We start on the surface the binder covers. The target is an NlpE-like protein from Roseateles, and the nanobody lies across a face built mostly of strands. Tryptophan, leucine and phenylalanine give that face some greasy ground, and acidic and basic residues are scattered around it. A binder here has to satisfy both characters at once.

The target chain, possibly one domain of the protein, reads: MRRPLLLNWALALCYSCSLLACAQAPGALAALPQIQSITLERDCFGCSRGSRLQLQSDGLLTLTLSGKARHGTVDQVSQGRLAAGDFERLCRLLQEQGFFALPERIADADLQDGAWTLITVSGPNLDKQVFRRSEQAPAALQKIEAALDELQAKLPAQPR

The starting nanobody reads: QVQLVESGGGLVQAGGSLKVSCAASGRTSSRYRFAWFRQAPGKEREFVSGIIWVDVIYYADSVKGRFTISRDNTKNTVSLQMDSLKPEDTAVYYCAAVKDNPLNIERLEKMDYWGQGTQVTVSS

Here is the predicted structure of the unmutated complex.
């Protein structure tokens, strides 16, 4: 009785589960959540589209541009693949920058209609959001947003 | 899992004011974004106003400057203050909610939950 294909699928599932090693320290896994998805959403007053960049632990990268009727814009979706290790590096960056200790809301009291960002990090036992509407991001968010922008730039340019 | 109940509808004269409220109950969370939609007789349901948290607010052009949306997270309520009412504002007003996708706030086809509506009638 031979089951080599089932073993190969099991190993593939184990390799997909190896993205659970977004936790960088074995003894810290109970304190470090397993990350399956990272999402950056943005909108602003006068922006012709809002944007949602989603990264999944299986390497899928999706950019959704949400159209607005008053600007005459329609929805657009682009997809791509993360290079090997990119998702893990982003998870390490989140941990290094103390993302999970950030307050859920960072807003300047005197910004009423400023641009905003929302970063969502999700997994089986994890659901953390950080909303920001401020002229300056905290240094941690500046680094995280810059890393996400670099990954988004690898997607094809969007038609007008 | 989430129930939305509107209240505060009624009859008001043109130029008057009215406040409608929406109470959310059940398995709520801070992740829900809320919107008001309205439907006049013989017309399609249309977006009126939406609120993401307490301070990211969207208005339809037809109500901007006259209507004010607000949210009280401690009471799980969303309110719509309607000033300078016109006969054209006559409609059933519906509260709606969407989770996790704030960019869907104006998209009636993307709402997860709906209230049953409250009638607002503006007489000449």
């Amino acid at each position: 009785m031979r089951r080599p294909l089932l073993l190969n699928w099991a190993l593939a599932l184990c390799y997909s589960c190896s993205l659970l090693a977004c936790a960088q320290a074995p003894g810290a896994l109970a304190a470090l959540p397993q990350i399956q998805s990272i999402t950056l959403e943005r909108d602003c007053f006068g922006c012709s589209r809002g944007s949602r960049l989603q990264l999944q632990s299986d390497g899928l990268l999706t950019l959704t541009l949400s159209g607005k009727a008053r600007h005459g814009t329609v929805d657009q979706v682009s997809q791509g693949r993360l290079a090997a290790g990119d998702f893990e590096r982003l998870c390490r960056l989140l941990q290094e920058q103390g993302f999970f200790a950030l307050p859920e809301r960072i807003a300047d009291a005197d910004l009423q209609d400023g641009a905003w960002t929302l970063i969502t990090v999700s997994g089986p036992n994890l659901d953390k959001q950080v909303f920001r509407r401020s002229e300056q991001a905290p240094a941690a968010l500046q680094k995280i947003e810059a890393a996400l922008d670099e990954l988004q730039a690898k997607l094809p340019a969007q038609p007008r | 899992q989430v129930q939305l109940v509107e209240s505060g509808g009624g009859l008001v004269q043109a130029g008057g004011s009215l406040k409608v409220s929406c109470a959310a109950s059940g398995r709520t969370s801070s992740r829900y974004r809320f919107a008001w939609f309205r439907q006049a007789p013989g017309k399609e349901r249309e977006f009126v106003s939406g609120i993401i948290w307490v301070d990211v607010i969207y208005y339809a052009d037809s109500v901007k400057g006259r209507f004010t949306i607000s949210r009280d997270n401690t009471k799980n309520t969303v309110s719509l203050q309607m000033d300078s009412l016109k006969p054209e504002d006559t409609a059933v007003y519906y509260c709606a909610a969407v989770k996790d996708n704030p960019l869907n706030i104006e998209r009636l086809e993307k709402m997860d939950y709906w209230g049953q509506g409250t009638q607002v009638t503006v007489s000449s």

Numbering simply runs along each chain as shown, so the nanobody positions are not in an antibody scheme. The structures are predicted, and the verdicts on binding are computed from them; nothing here is measured in a laboratory.

In the starting model, three loops share the work. In CDR1, the binder's R31 forms a salt bridge with the target's D127. In CDR2, D55 pairs with the target's R105 and R133, V56 packs on W116 and F131, and Y58 hydrogen-bonds to D43. In CDR3, P102 and L103 lie against the strands while R107 forms a salt bridge with D75. Each trial now changes the working design, meaning the best one so far.

## Trial 1: I57T and L103F

Two mutations arrive together. The binder's I57, in CDR2, has no steady contact with the target. L103, in CDR3, packs on the target's D43, G50, S51, S66 and W116.

The I57T and L103F variant shows better predicted binding, and it becomes the working design. T57 still touches nothing steadily, while F103 now packs on the target's T64 and D75. Nearby, the binder's R33 gains a salt bridge with E41, and P102 packs on T64. The larger aromatic ring may suit this spot, though the pair is tested only as a pair.

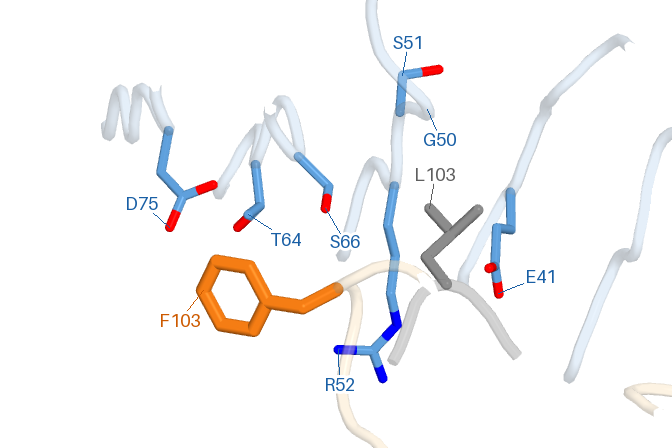
L103F in close-up, with the old side chain in gray, the new one in orange and the target's E41, G50, S51, R52, T64, S66 and D75 in blue. Only one of the repeated predictions is pictured each time, with dashes for its possible hydrogen bonds; the description keeps to bonds found in a majority of the models.

## Trial 2: W53T

Next comes CDR2, where the binder's W53 packs its broad ring on the target's F131. The mutation puts a small, polar threonine there.

Predicted binding to the target under W53T is improved, so the mutation is carried forward. Yet T53 makes only marginal contact with F131. On contacts alone we would expect a loss, so they don't explain this result. What we can say is that the large ring is not needed here.

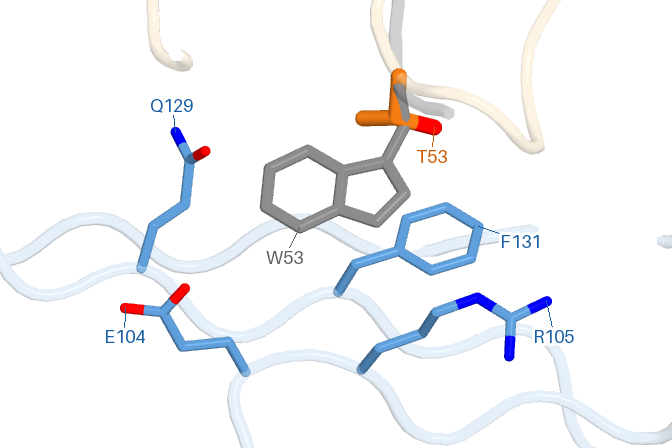
W53T in close-up, with the target's E104, R105, Q129 and F131.

## Trial 3: F103L

This trial returns to position 103 in CDR3 and puts leucine back, now in the presence of T53. In the working design, the binder's F103 packs on the target's T64 and D75.

Regarding the target, the F103L variant is predicted to be a worse binder than the working design, which stays as it is. L103 packs on D43, G50 and W116 instead, and the neighboring N104 loses its backbone hydrogen bond to S66. Leucine is greasy too, so the likely difference is the size and aromatic character of phenylalanine.

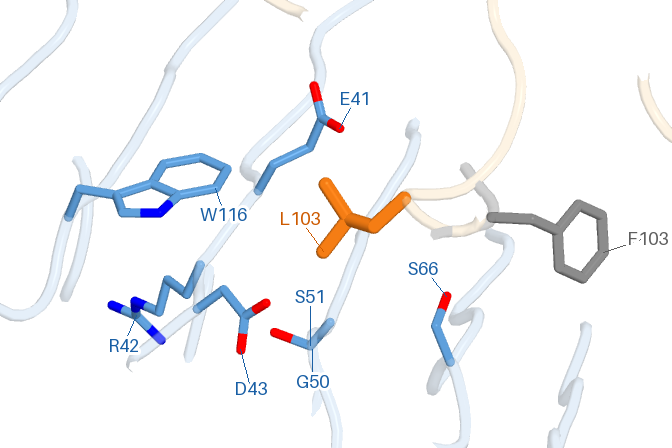
F103L in close-up, with the target's E41, R42, D43, G50, S51, S66 and W116.

## Trial 4: L108P

Further along CDR3 sits the binder's L108, which has no steady contact with the target. The mutation makes it proline.

The L108P variant shows poorer predicted binding, and the working design is kept. P108 touches nothing steadily either, so direct contacts offer no explanation. Proline does restrict the backbone, and it may disturb the shape of the loop, but the model gives no direct evidence of that.

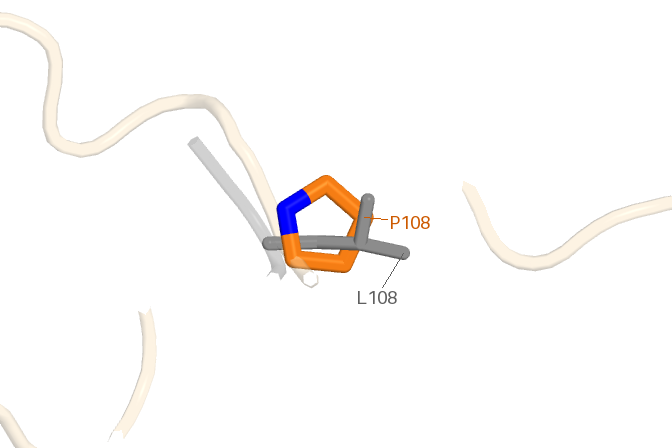
L108P in close-up, where no target residue lies close enough to be drawn.

## Trial 5: V56G

Back in CDR2, the binder's V56 packs on the target's W116 and F131. Glycine takes away the whole side chain.

Predicted binding to the target under V56G is impaired, and the mutation is dropped. G56 only grazes F131 and R133, and D55 loses its backbone hydrogen bond to R133. Some neighbors move in: V54 packs on F131, and Y58 on D43 and W116. That evidently doesn't make up the difference, probably because glycine has no greasy side chain to offer the two aromatic residues.

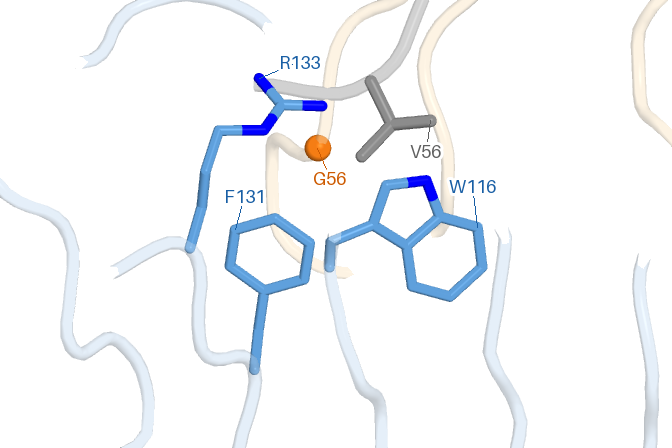
V56G in close-up, with the target's W116, F131 and R133.

## Trial 6: P102Q

In the working design the binder's P102, in CDR3, packs on the target's R52 and T64. The mutation replaces it with glutamine, which is longer, flexible and polar.

Regarding the target, the P102Q variant is predicted to be a far worse binder than the working design, which stands. Q102 has no steady contact. Its neighbor F103 gains packing on S66 but loses D75, and N104 loses its backbone hydrogen bond to S66. Losing proline's rigid shape may be what unsettles this stretch of the loop.

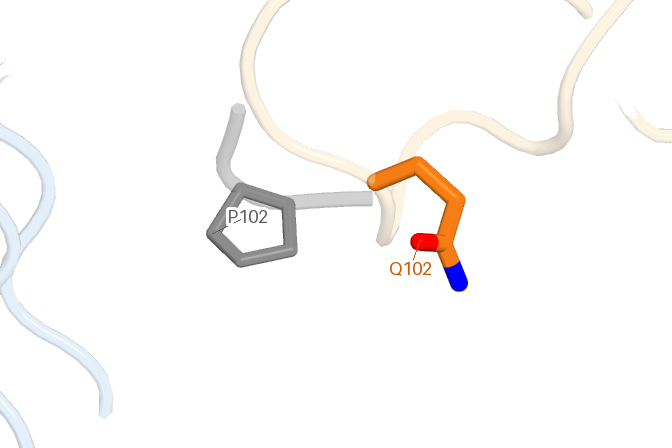
P102Q in close-up, with the earlier binder laid onto the new pose and no target residue near enough to be drawn.

## Trial 7: N101G and R107Y

Two CDR3 mutations come together here. The binder's N101 makes only slight contact with the target's R52, whereas R107 holds a salt bridge with D75.

The N101G and R107Y variant shows far poorer predicted binding, so neither mutation is kept. G101 and Y107 both lack steady contacts, and the whole pose shifts. P102 comes away from R52 and T64, while F103 leaves T64 for G50, S66 and W116. Tyrosine can't replace arginine's positive charge beside D75, which may contribute, but the trial can't separate that from the effect of glycine.

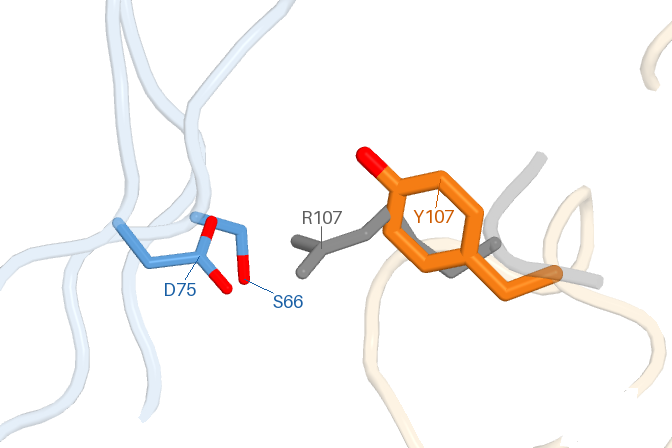
R107Y in close-up, with the target's S66 and D75.

## Trial 8: N104I

Still in CDR3, the binder's N104 makes two hydrogen bonds: its backbone to the target's S66, and its side chain to the backbone of G67. Isoleucine can keep the first but not the second.

Predicted binding to the target under N104I is improved, and I104 joins the working design. The backbone bond to S66 remains, and the new side chain packs on K68. A plausible reading is that greasy contact with the carbon chain of that lysine more than repays the lost side-chain bond.

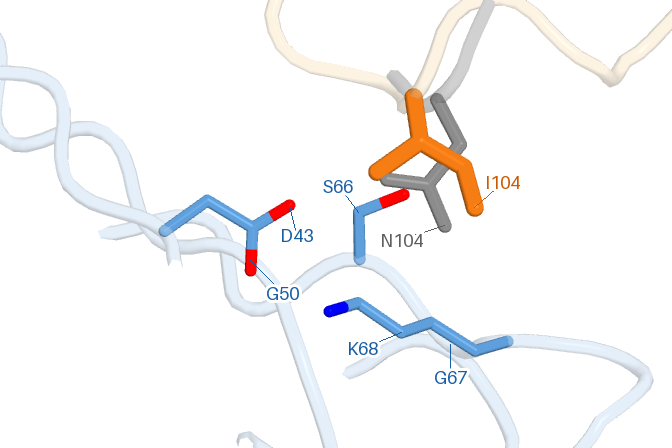
N104I in close-up, with the target's D43, G50, S66, G67 and K68.

## Trial 9: V56I

We come back to position 56 in CDR2, where the binder's V56 packs on the target's W116 and F131. Isoleucine is the same kind of side chain, one carbon larger.

Regarding the target, the V56I variant is predicted to be a better binder than the working design, and it takes over that role. I56 keeps W116 and F131 and adds L118. The extra bulk probably fills this greasy patch a little more fully.

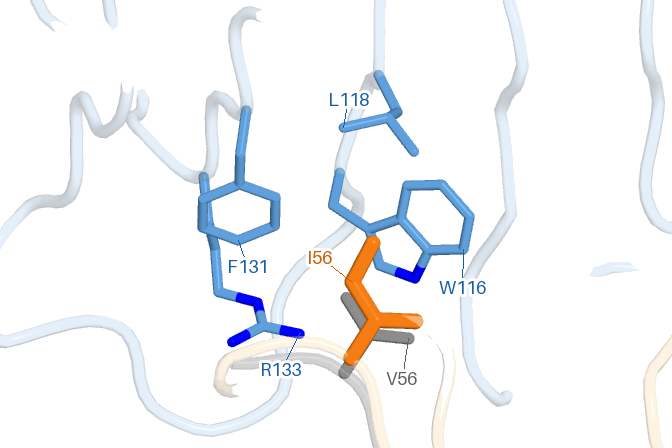
V56I in close-up, with the target's W116, L118, F131 and R133.

## Trial 10: P102V

Position 102 in CDR3 gets a second test, this time with a greasy replacement. The binder's P102 again packs on the target's R52 and T64.

The P102V variant shows poorer predicted binding, and proline stays. V102 has no steady contact. F103 swaps T64 and D75 for E41, G50 and R52, and over in CDR1 R31 no longer packs on Q129. Since valine is greasy but lacks proline's ring, rigidity again looks like the more likely asset.

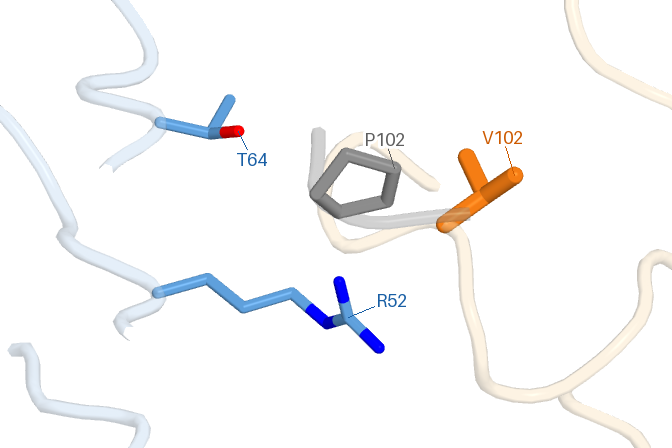
P102V in close-up, with the target's R52 and T64.

## Trial 11: E106D

The binder's E106, in CDR3, lies at the edge of the interface, with only faint contact to the target's K68 and A69. Aspartate keeps the negative charge on a shorter side chain.

Predicted binding to the target under E106D is improved, and the mutation is carried forward. D106 itself has no steady contact. The gains appear elsewhere: F103 now also packs on S66 and V77, and D61 packs on R70. The shorter side chain may let the loop settle differently, but the contacts at 106 don't account for the result.

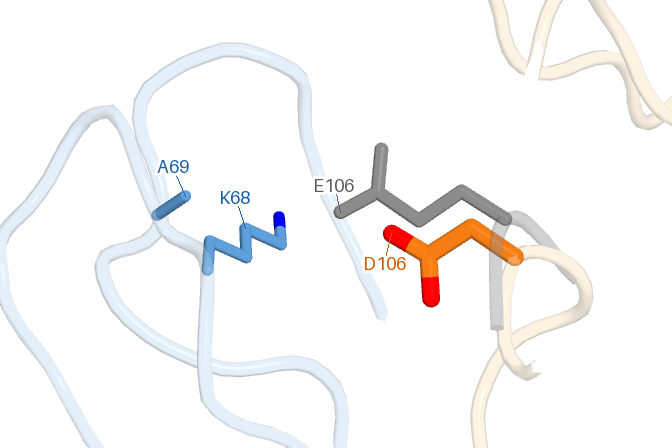
E106D in close-up, with the target's K68 and A69.

## Trial 12: D55N and D100S

This pair spans two loops. In CDR2, the binder's D55 packs on the target's R105 and F131, forms a salt bridge with R105, and makes a backbone hydrogen bond to R133. In CDR3, D100 has no steady contact.

Regarding the target, the D55N and D100S variant is predicted to be a far worse binder than the working design, which is retained. The model no longer places the binder reliably, so no new contacts can be read. Asparagine lacks the charge that pairs with R105, a likely cost, although D100S is not tested alone.

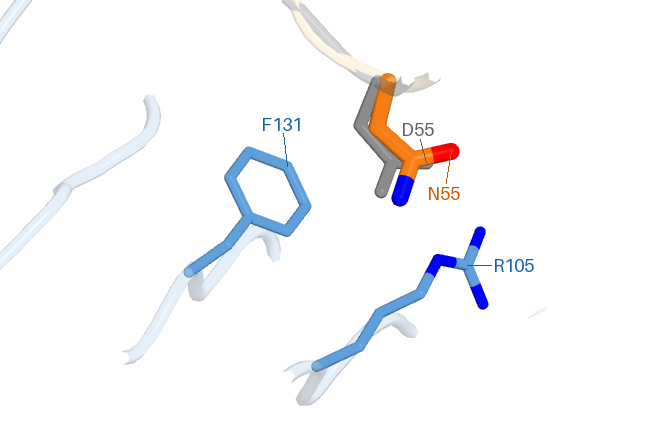
D55N in close-up, with the variant laid onto the earlier design's pose beside the target's R105 and F131.

## Trial 13: I56Y and Y58V

Two CDR2 neighbors change at once. The binder's I56 packs on the target's W116, L118 and F131, while Y58 packs on D43 and hydrogen-bonds to it.

The I56Y and Y58V variant shows far poorer predicted binding, and both mutations are dropped. Again the predicted placement is too uncertain to give new contacts. Valine can't make the side-chain hydrogen bond that tyrosine gives D43, which may matter. How much of the loss comes from the bulkier Y56 remains open.

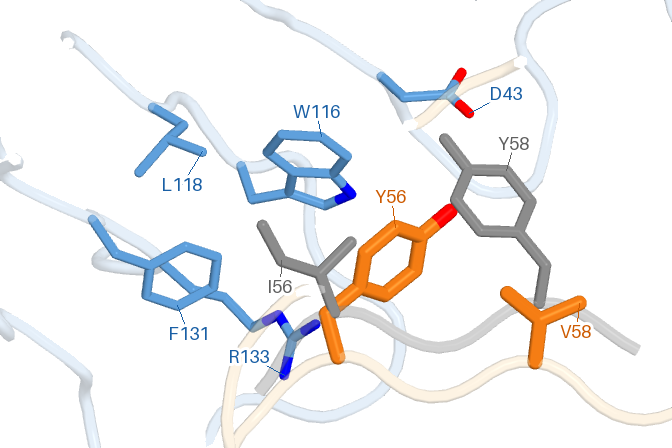
I56Y and Y58V in close-up, with the target's D43, W116, L118, F131 and R133.

## Trial 14: R31K and R107S

Now an arginine changes at each end of the interface. In CDR1, the binder's R31 packs on the target's D127 and Q129 and forms a salt bridge with D127. In CDR3, R107 forms a salt bridge with D75 and hydrogen-bonds to the backbone of G67.

Predicted binding to the target under R31K and R107S is severely impaired, so both arginines stay. K31 merely brushes S122, and S107 has no steady contact. New salt bridges form, D100 with R52 and K110 with D75, but Y58, D61 and K64 all lose packing. Serine has no charge to offer D75, and lysine, though charged, doesn't keep the contact with D127. The two effects can't be separated.

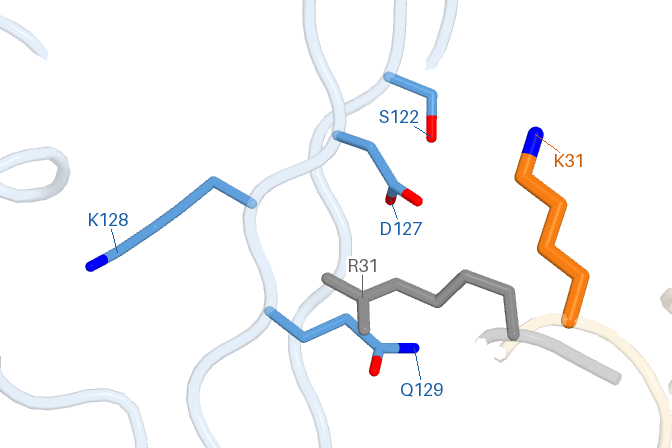
R31K in close-up, with the target's S122, D127, K128 and Q129.

## Trial 15: F103N

The binder's F103, in CDR3, now packs on the target's T64, S66, D75 and V77. Asparagine is smaller and polar.

Regarding the target, the F103N variant is predicted to be a far worse binder than the working design, which holds. N103 has only weak contacts, spread over E41, D43, G50, S51, S66 and W116. Y58 loses both its packing and its hydrogen bond to D43, and R31 trades Q129 for T120. A small polar side chain probably can't replace the packing of the aromatic ring.

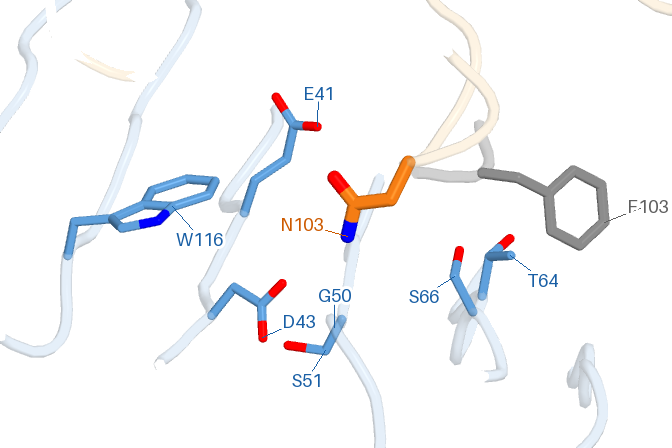
F103N in close-up, with the target's E41, D43, G50, S51, T64, S66 and W116.

## Trial 16: R31Q and Y58R

One mutation falls in CDR1 and one in CDR2. The binder's R31 packs on the target's D127 and Q129 and forms a salt bridge with D127; Y58 packs on D43 and hydrogen-bonds to it.

The R31Q and Y58R variant shows far poorer predicted binding, and the working design is unchanged. Q31 hydrogen-bonds to S122 instead, and R58 has no steady contact. S30 gains hydrogen bonds to D127 and Q129, but D61 loses R70 and K64 loses F45. Glutamine carries no charge to pair with D127, which may be part of the loss, though the two mutations remain entangled.

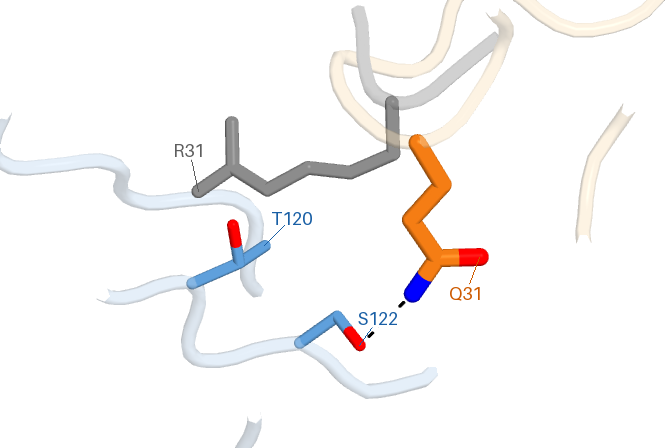
R31Q in close-up, with the earlier binder laid onto the new pose beside the target's T120 and S122.

## The final design

The overall best is the working design from trial 11, carrying W53T, V56I, I57T, L103F, N104I and E106D. It is predicted to bind far better than the starting nanobody, and its modelled interface is confident.

The final sequence reads: QVQLVESGGGLVQAGGSLKVSCAASGRTSSRYRFAWFRQAPGKEREFVSGIITVDITYYADSVKGRFTISRDNTKNTVSLQMDSLKPEDTAVYYCAAVKDNPFIIDRLEKMDYWGQGTQVTVSS

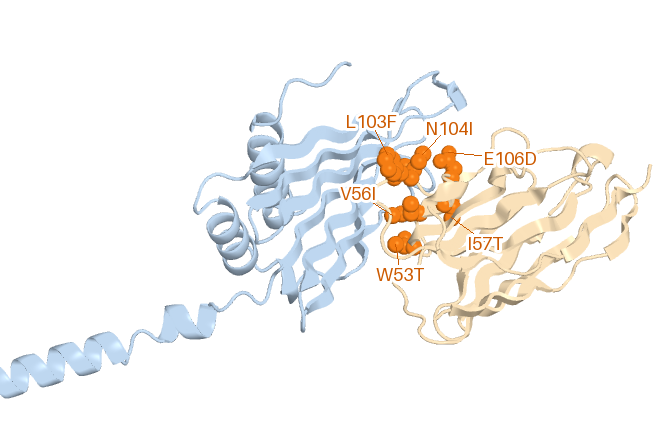
The whole final complex, with the target in pale blue, the binder in pale orange and the side chains that differ from the start as orange spheres.

## What this target wants

The predictions favor a binder that matches greasy with greasy and charge with charge. At position 56, facing the target's W116, L118 and F131, they favor a branched, greasy side chain: isoleucine over valine, and valine over glycine. At 103, near T64, S66, D75 and V77, they favor phenylalanine over leucine, with asparagine far behind. At 102, proline beats both glutamine and valine, so it is best left alone. At 104, isoleucine against K68 is preferred to asparagine.

The charged positions carry more doubt, because their changes always came in pairs. Still, the predictions favor keeping R31 opposite D127, D55 opposite R105 and R107 opposite D75, along with Y58 beside D43. Every variant that altered one of them fared far worse.

Some preferences lack a contact explanation. Threonine at 53 and aspartate at 106 are favored, and proline at 108 is best avoided. I57T was never tested apart from L103F, so its own value is unknown. The broad advice is to protect the charged anchors, fill the greasy patch, and be wary of small or polar replacements where the binder packs.